Designing a nanobody against a Fido domain-containing protein

The target is a Fido domain-containing protein from Alkalihalophilus, possibly a single domain of it: MQVKEYKPSSYNLDAYPILFELENHMRDTIFLNKKYYDPKDIPHVMTFSMLYLQLQKQYSKGNRAFSHLMLAFIEKSLPIRNKVCHMEEITEDEFDTLELCLKLVRIGIKNRDYKFNK

The starting nanobody, numbered sequentially rather than by an antibody scheme, is: QVQLQESGGGLVQAGGSLRLSCAASGSFFSRLISGWYRQAPGKQRELVAVINNPQKAYADSVKGRFTISRDNAKNTVYLQMDSLRPEDTAVYYCNAERVLVPDYDYWGQGTQVTVSS

Predicted complex (target, then binder):
């Protein structure tokens, strides 16, 4: 007796560690400087989209921990993350967008860490 | 596994144009994020532009003046630099990498771009 096997695409498989790291960088950045957030406005659990909206809110208040470019690519990643979370197959272009997003975020964090160590 | 060779640098007057090329060896190049970085004397290496398939991103300082492009058939990434300014003077480095695999982080040796007033 054979049972039908289902296999996720390699793009969906590889997207999870990218999204995992990205969400943790977003979360860490939100709490980096309490000048830019009110604890009463922070939900107990934040989804990817809630993390993005909080980062946008902090950016409008003058927080530049993430640049406008980094936030733009986080925004592009929202619908792709939703597809991954709903077990929808993502395309190569969608995966490449996530990968570029993480690269840009890593660059921004490295530049921020360099300034702190000067 | 992947080797990168920049070309196209040189001396140019402000307002001029240059096109940098980064030729790559290896069958994996088309699956890497490609980018251009630059380092001016006394400064840290900074991102100029990146490309991954149809998505492109630019540093604010070059947006609207520089264009990154990629020809997978030729294993080559380009940086078209227009409206050059003296502040663009730097060594320009080609980079190719994958974010999940640290060993796939490749750099060229750089090409000098000098923009005179």
């Amino acid at each position: 007796m054979q049972v039908k096997e289902y296999k996720p695409s390699s793009y969906n498989l590889d997207a999870y560690p990218i999204l995992f790291e990205l969400e943790n960088h977003m979360r860490d950045t939100i709490f980096l400087n309490k000048k830019y957030y009110d604890p009463k406005d922070i939900p107990h659990v934040m989804t990817f989209s809630m993390l993005y909206l909080q980062l946008q809110k902090q950016y409008s208040k003058g927080n530049r921990a993430f640049s406008h470019l980094m936030l733009a690519f986080i925004e592009k990643s929202l619908p792709i993350r939703n597809k991954v979370c709903h077990m929808e197959e993502i395309t190569e272009d969608e995966f490449d967008t996530l990968e570029l997003c993480l690269k840009l975020v890593r660059i921004g964090i490295k530049n921020r860490d360099y300034k702190f160590n000067k | 596994q992947v080797q990168l060779q920049e070309s196209g640098g040189g001396l140019v007057q402000a307002g001029g144009s240059l096109r940098l090329s980064c030729a790559a060896s290896g069958s994996f190049f088309s699956r890497l994020i490609s980018g251009w970085y630059r380092q001016a004397p006394g400064k840290q290496r900074e991102l100029v532009a990146v490309i991954n398939n149809p998505q492109k991103a630019y540093a604010d300082s070059v947006k609207g003046r520089f264009t990154i492009s990629r020809d997978n058939a030729k294993n080559t990434v380009y940086l078209q630099m227009d409206s050059l300014r003296p502040e663009d003077t730097a060594v320009y480095y080609c980079n190719a990498e994958r974010v999940l695999v640290p060993d796939y982080d490749y750099w060229g040796q750089g090409t000098q771009v000098t923009v005179s007033s």

All structures and binding effects described here are inferred by computation, and none has been measured.

The first step is E97D, in the binder's CDR3, and it is expected to help. The glutamate lies against target K103 and forms a salt bridge with it. Aspartate keeps the bridge with a side chain one carbon shorter, so it may hold the same charge pair with less flexibility to give up. The edit is carried forward.

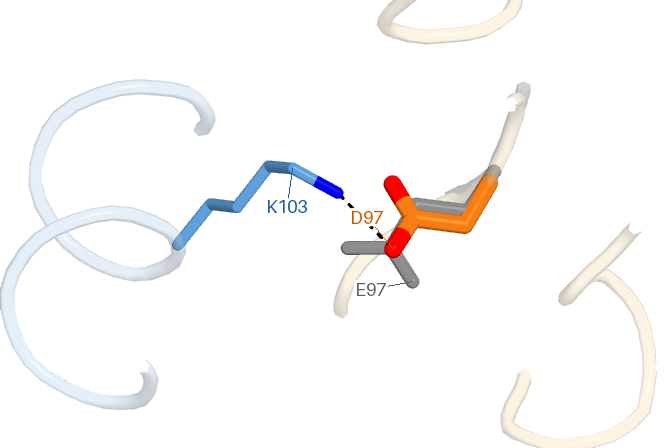
E97D beside target K103, with the old side chain in gray, the new one in orange and the target in blue. These views use one predicted model apiece and draw its polar contacts as dashes; the description keeps to bonds found in a majority of the models.

N53D+Y58M+L100Q is expected to give a weaker binder than the best design so far. The two CDR2 positions hardly engage the target before or after. The visible change is in CDR3, where binder L100 rests on target D14, P17 and I18. Glutamine keeps I18 and finds a hydrogen bond to target E21, but lets go of D14 and P17, while binder V99 loses its backbone hydrogen bond to target E99. Trading a nonpolar fit for a polar contact may be the cost, though the three edits cannot be separated.

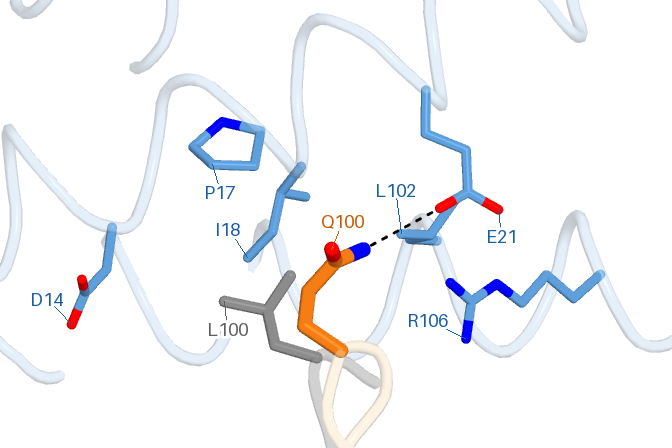
L100Q with target D14, P17, I18 and E21.

Taken alone, L100R is expected to hurt badly. The complex can no longer be modelled reliably, so there are no new contacts to read. Target D14 and E21 might seem to invite an arginine, but the surface formed by P17 and I18 probably suits a compact hydrophobic side chain better.

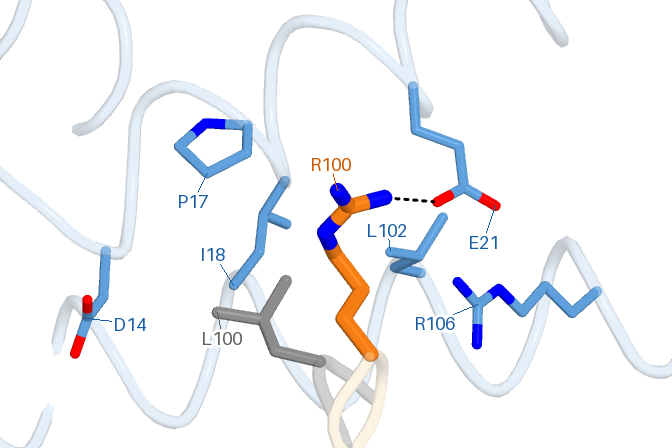
L100R with target D14, P17, I18 and E21.

With Y58E, in CDR2, the design is expected to be a stronger binder. Tyrosine and glutamate both only graze target L69, so the contacts do not explain the gain. The best design so far now carries E97D+Y58E.

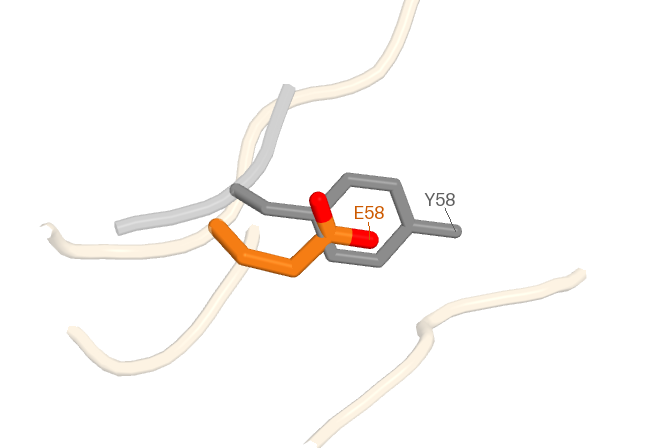
Y58E, with no target residue close enough to be drawn.

The next step, I33V+E58Y+V99I, is expected to hurt a great deal. In CDR1, binder I33 touches target E99, L100 and K103, whereas the shorter valine reaches only K103. In CDR3, isoleucine at 99 loses target I18 and the backbone hydrogen bond to target E99. Binder N52 gains a hydrogen bond to that glutamate, but binder R31 loses its salt bridges to target E92 and D96. The step also undoes the favorable edit at 58, so the damage could have several sources.

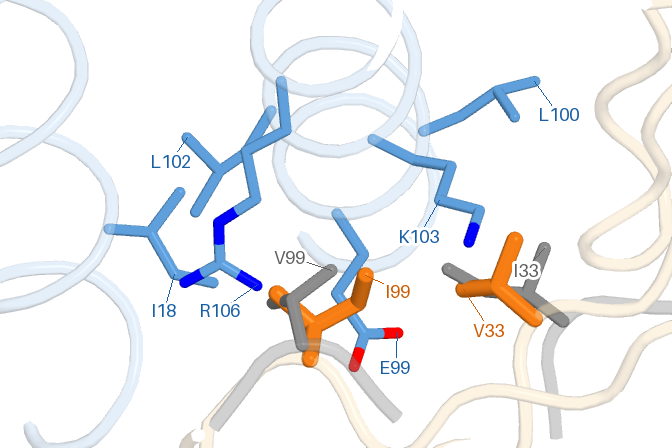
V99I and I33V with target I18, E99, L100, L102, K103 and R106.

V99I by itself is expected to weaken binding. The binder's valine sits among target I18, E99, L102 and K103, with its backbone hydrogen-bonded to target E99 and R106. Isoleucine leans on R106 but loses the hydrogen bond to it, along with the contact with I18. In this setting the extra carbon seems to shift how the loop is seated, and the valine stays.

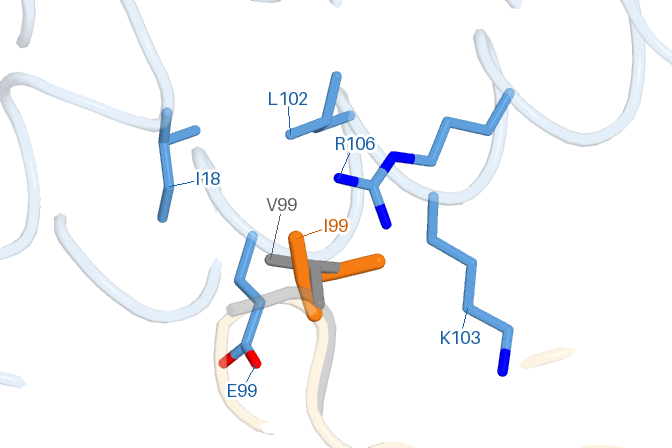
V99I with target I18, E99, L102, K103 and R106.

A much weaker binder is expected from K56T+D97Q+V99I, for which no dependable binding mode emerges. Binder K56 has only a glancing contact with target F73 and L100 to lose. Glutamine at 97 removes the charge that pairs with target K103, and V99I has just proved unfavorable in the model of this same design, but the share of each edit is unknown.

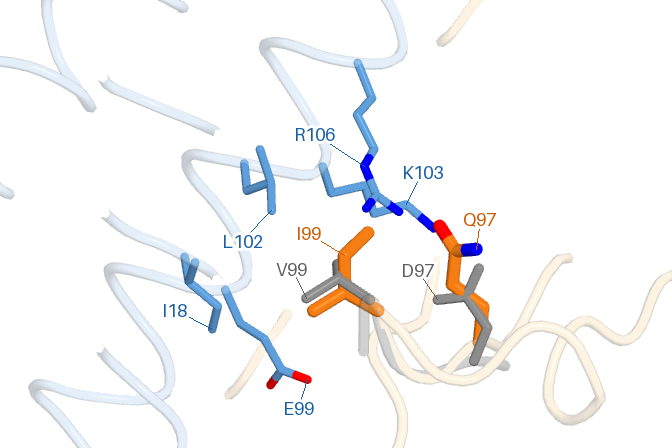
V99I and D97Q with target I18, E99, L102, K103 and R106.

D97I is expected to hurt severely, and again the nanobody cannot be placed with confidence. The edit replaces the partner of target K103 with a branched hydrocarbon. A likely explanation is that the lysine's charged tip is left facing a group that can offer neither a charge nor a hydrogen bond.

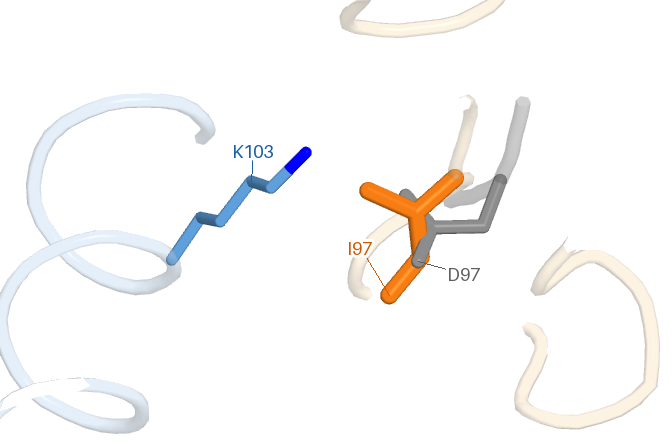
D97I beside target K103.

For N52L+R98S+L100P, the expectation is a far weaker binder, with the docking too uncertain to interpret. Leucine cannot make the side-chain hydrogen bond from binder N52 to the backbone of target D96. Serine cannot replace the salt bridge from binder R98 to target E99. Proline constrains CDR3 just where the binder's leucine meets target P17 and I18. Any of these could matter.

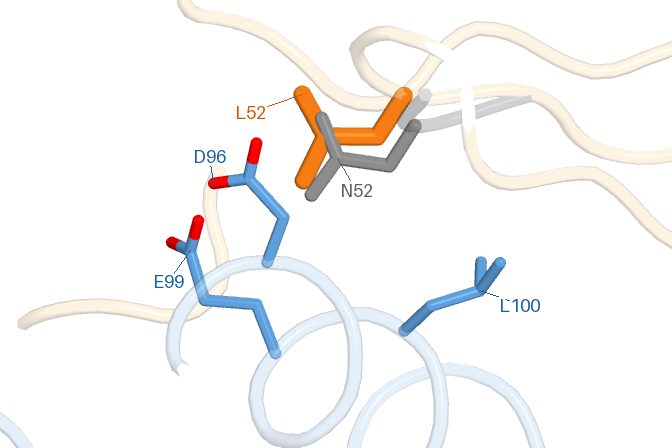
N52L with target D96, E99 and L100.

P54K+Q55V+V99I is expected to help greatly. Binder P54 touches only target D93, while lysine stretches along the acidic E92, D93 and D96, and its backbone donates a hydrogen bond to D96, which proline has no amide hydrogen to do. At binder position 55, glutamine's contacts with target F73, K76 and T97 give way to valine's with F73, D96 and L100, a sensible setting for a small hydrophobic group. Binder I99 this time keeps both target I18 and the backbone bond to R106.

The effects spread further. Binder Q44 gains a hydrogen bond to the backbone of target N111 and binder N52 gains one to target E99, while binder N95 loses its bond to target K103. Since V99I alone is unfavorable, the CDR2 pair probably drives the gain or changes how the isoleucine fits, though neither is tested alone. All three edits join the best design so far.

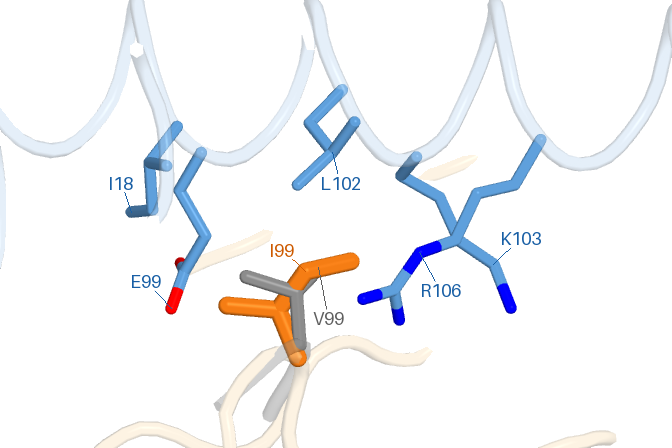
V99I with target I18, E99, L102, K103 and R106.

A57L, also in CDR2, is expected to be very damaging. The alanine lies against target L69 and F73, and leucine adds L104, which looks like good hydrophobic chemistry. Elsewhere, binder N95 regains target K103 and binder D105 pairs with target K110. However, binder K54 comes away from target E92 and D93, suggesting that the extra bulk pushes CDR2 out of position.

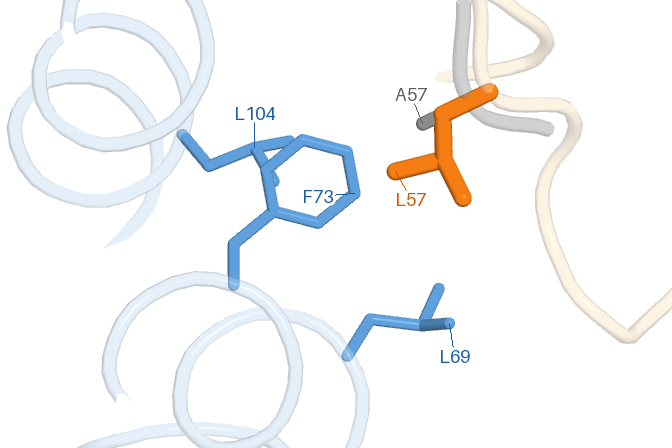
A57L with target L69, F73 and L104.

K54R is expected to make little difference. Arginine keeps the lysine's contacts and backbone hydrogen bond and adds salt bridges to target E92 and D93, while binder Q44 loses some contact with target N111. Exposed charge pairs compete with water, which may be why they bring no net gain. The lysine is retained.

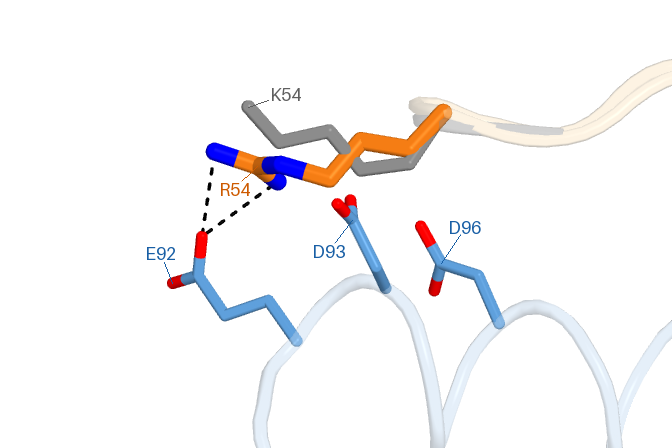
K54R with target E92, D93 and D96.

Predicted binding is also about unchanged with R31K, in CDR1. The arginine forms salt bridges with target E92, D96 and E99 and touches F95, whereas lysine merely brushes E99. The contacts do not explain why losing so much costs so little, and they may overstate the value of this network. R31 remains.

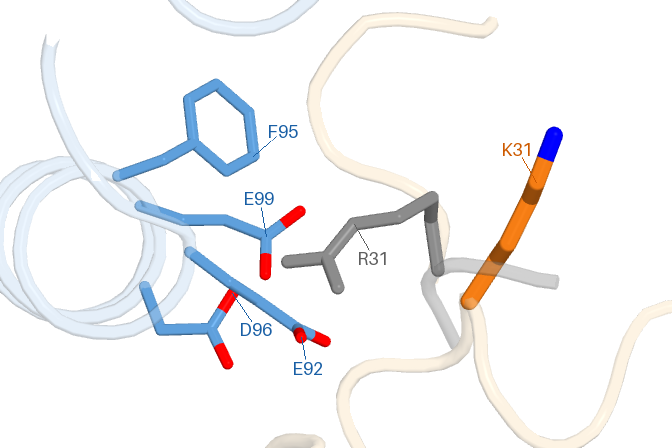
R31K with target E92, F95, D96 and E99.

I33R is expected to make a much weaker binder. The isoleucine rests against target E99 and K103, and arginine exchanges this for salt bridges to target D96 and E99. Other polar contacts appear, but binder K54 loses target E92 and D93, and binder Q44 loses its bond to the backbone of target N111. A long charged side chain probably fits poorly in this central spot, close to target K103, and unsettles its neighbors.

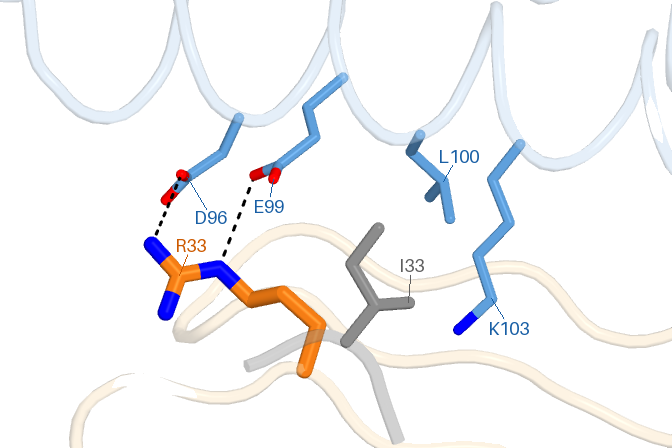
I33R with target D96, E99, L100 and K103.

The combination K54Y+A57I+L100H is expected to hurt heavily. Tyrosine preserves the contacts of binder K54, though without its positive charge. Isoleucine at 57 leaves target L69 and reaches target L100 and L104. The histidine in CDR3 gives up target D14 and hydrogen-bonds to E21 and R106, and binder Q44 slips from target N111. Added bulk at 57 and loss of the CDR3 leucine both echo earlier unfavorable steps, but neither is isolated here.

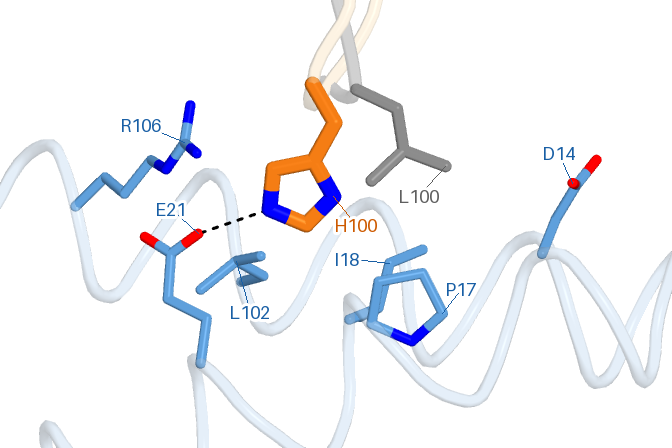
L100H with target D14, P17, I18, E21 and R106.

A57G is expected neither to help nor to hurt. Glycine has only faint contact with target L69 and F73. Binder N53 moves its hydrogen bond from target E92 to D96, and binder Q44 loosens from target N111. Set beside A57L, this suggests that staying small matters more at 57 than the contact the methyl group makes. Alanine is kept.

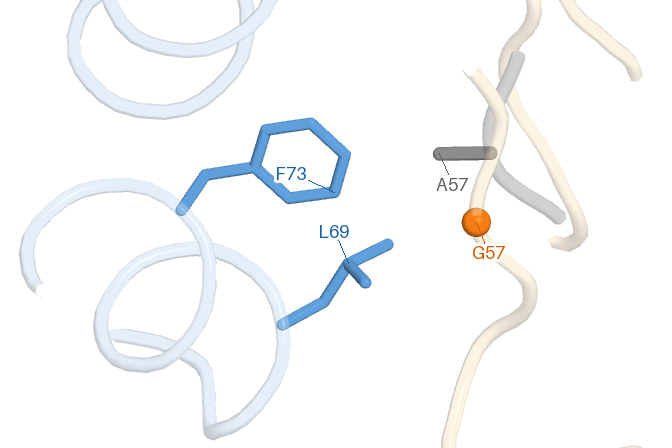
A57G with target L69 and F73.

With A57N+N95V+I99A, a far weaker binder is expected, and the model settles on no trustworthy arrangement. Asparagine brings a larger, polar group to target L69 and F73. Valine replaces binder N95, which only skims target K103. Alanine at 99 strips away most of the side chain that fits among target I18, L102, K103 and R106. The changes at 57 and 99 are plausible causes, but their effects are confounded.

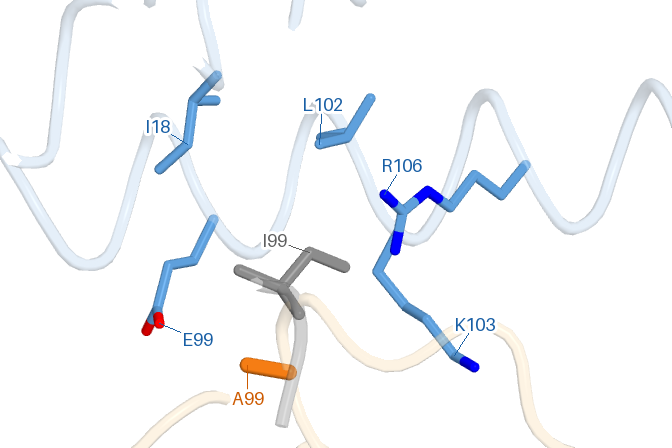
I99A with target I18, E99, L102, K103 and R106.

N52R is expected to hurt. The binder's asparagine hydrogen-bonds to the backbone of target D96 and to target E99. Arginine forms salt bridges with both and still touches target L100, but loses the backbone bond. Although binder Y37 and N53 gain hydrogen bonds, binder K54 again leaves target E92 and D93. The short amide appears to seat CDR2 better than a long cation does.

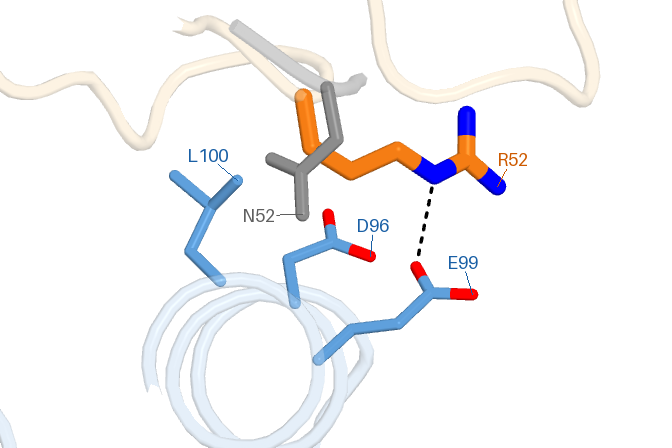
N52R with target D96, E99 and L100.

D97T is expected to leave binding roughly where it is, and is not adopted. Threonine gives up the salt bridge and scarcely reaches target K103, and binder Q44 again eases away from target N111. The bridge is therefore apparently dispensable, at least in this design. Considering glutamate, aspartate, isoleucine and threonine together, position 97 seems to prefer a short polar side chain, charged or not.

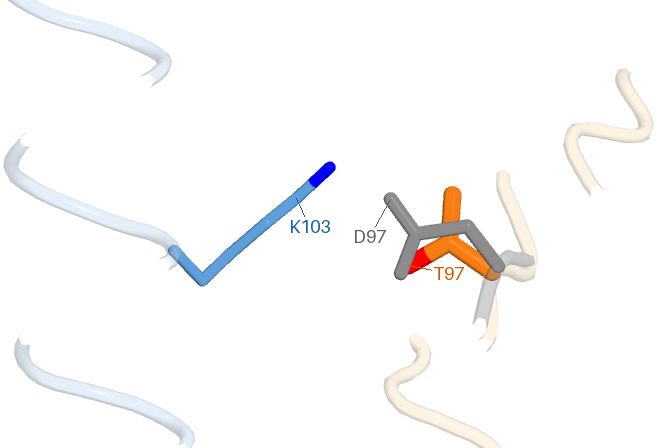
D97T beside target K103.

The best design overall carries P54K+Q55V+Y58E+E97D+V99I. It has a confidently modelled interface and is expected to be a much stronger binder than the start: QVQLQESGGGLVQAGGSLRLSCAASGSFFSRLISGWYRQAPGKQRELVAVINNKVKAEADSVKGRFTISRDNAKNTVYLQMDSLRPEDTAVYYCNADRILVPDYDYWGQGTQVTVSS

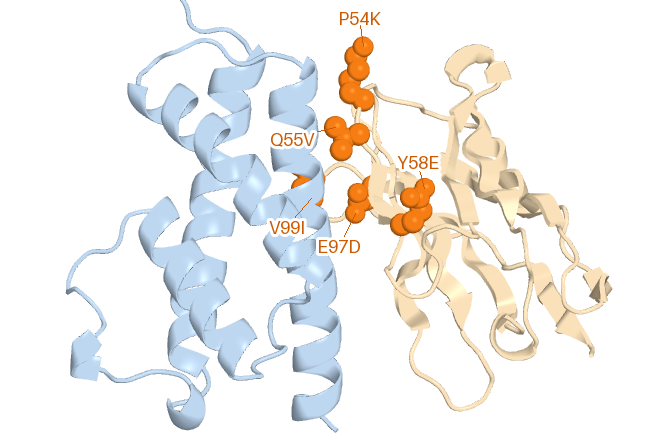
The whole final complex, with the target in pale blue, the binder in pale orange and the side chains that differ from the start as orange spheres.

The predictions favor a binder that fits closely along the target helix running from E92 to K115, with CDR2 at its acidic end and framework residues Y37, L47 and Q44 against target I107, N111 and Y114. In CDR2 they favor asparagine at 52 for its hydrogen bonds, lysine or arginine at 54 beside target E92, D93 and D96, and valine at 55 against target F73 and L100, with the caveat that 54 and 55 improve only as part of a joint change. Position 57 should stay as small as alanine or glycine. Glutamate is preferred to tyrosine at 58, for reasons the contacts do not reveal.

In CDR1, the models favor isoleucine at 33 and accept arginine or lysine at 31. In CDR3, they favor a short polar residue at 97 next to target K103, a branched hydrophobic residue at 99 (valine with the original CDR2, while isoleucine works with the remodelled one), and leucine at 100 against target P17 and I18. They argue against extra bulk at 57, a hydrophobic side chain at 97, and arginine at binder positions 33, 52 or 100. Acidic as much of this surface is, added salt bridges bring no predicted gain in these steps, and preserving the fit of the loops appears to matter more.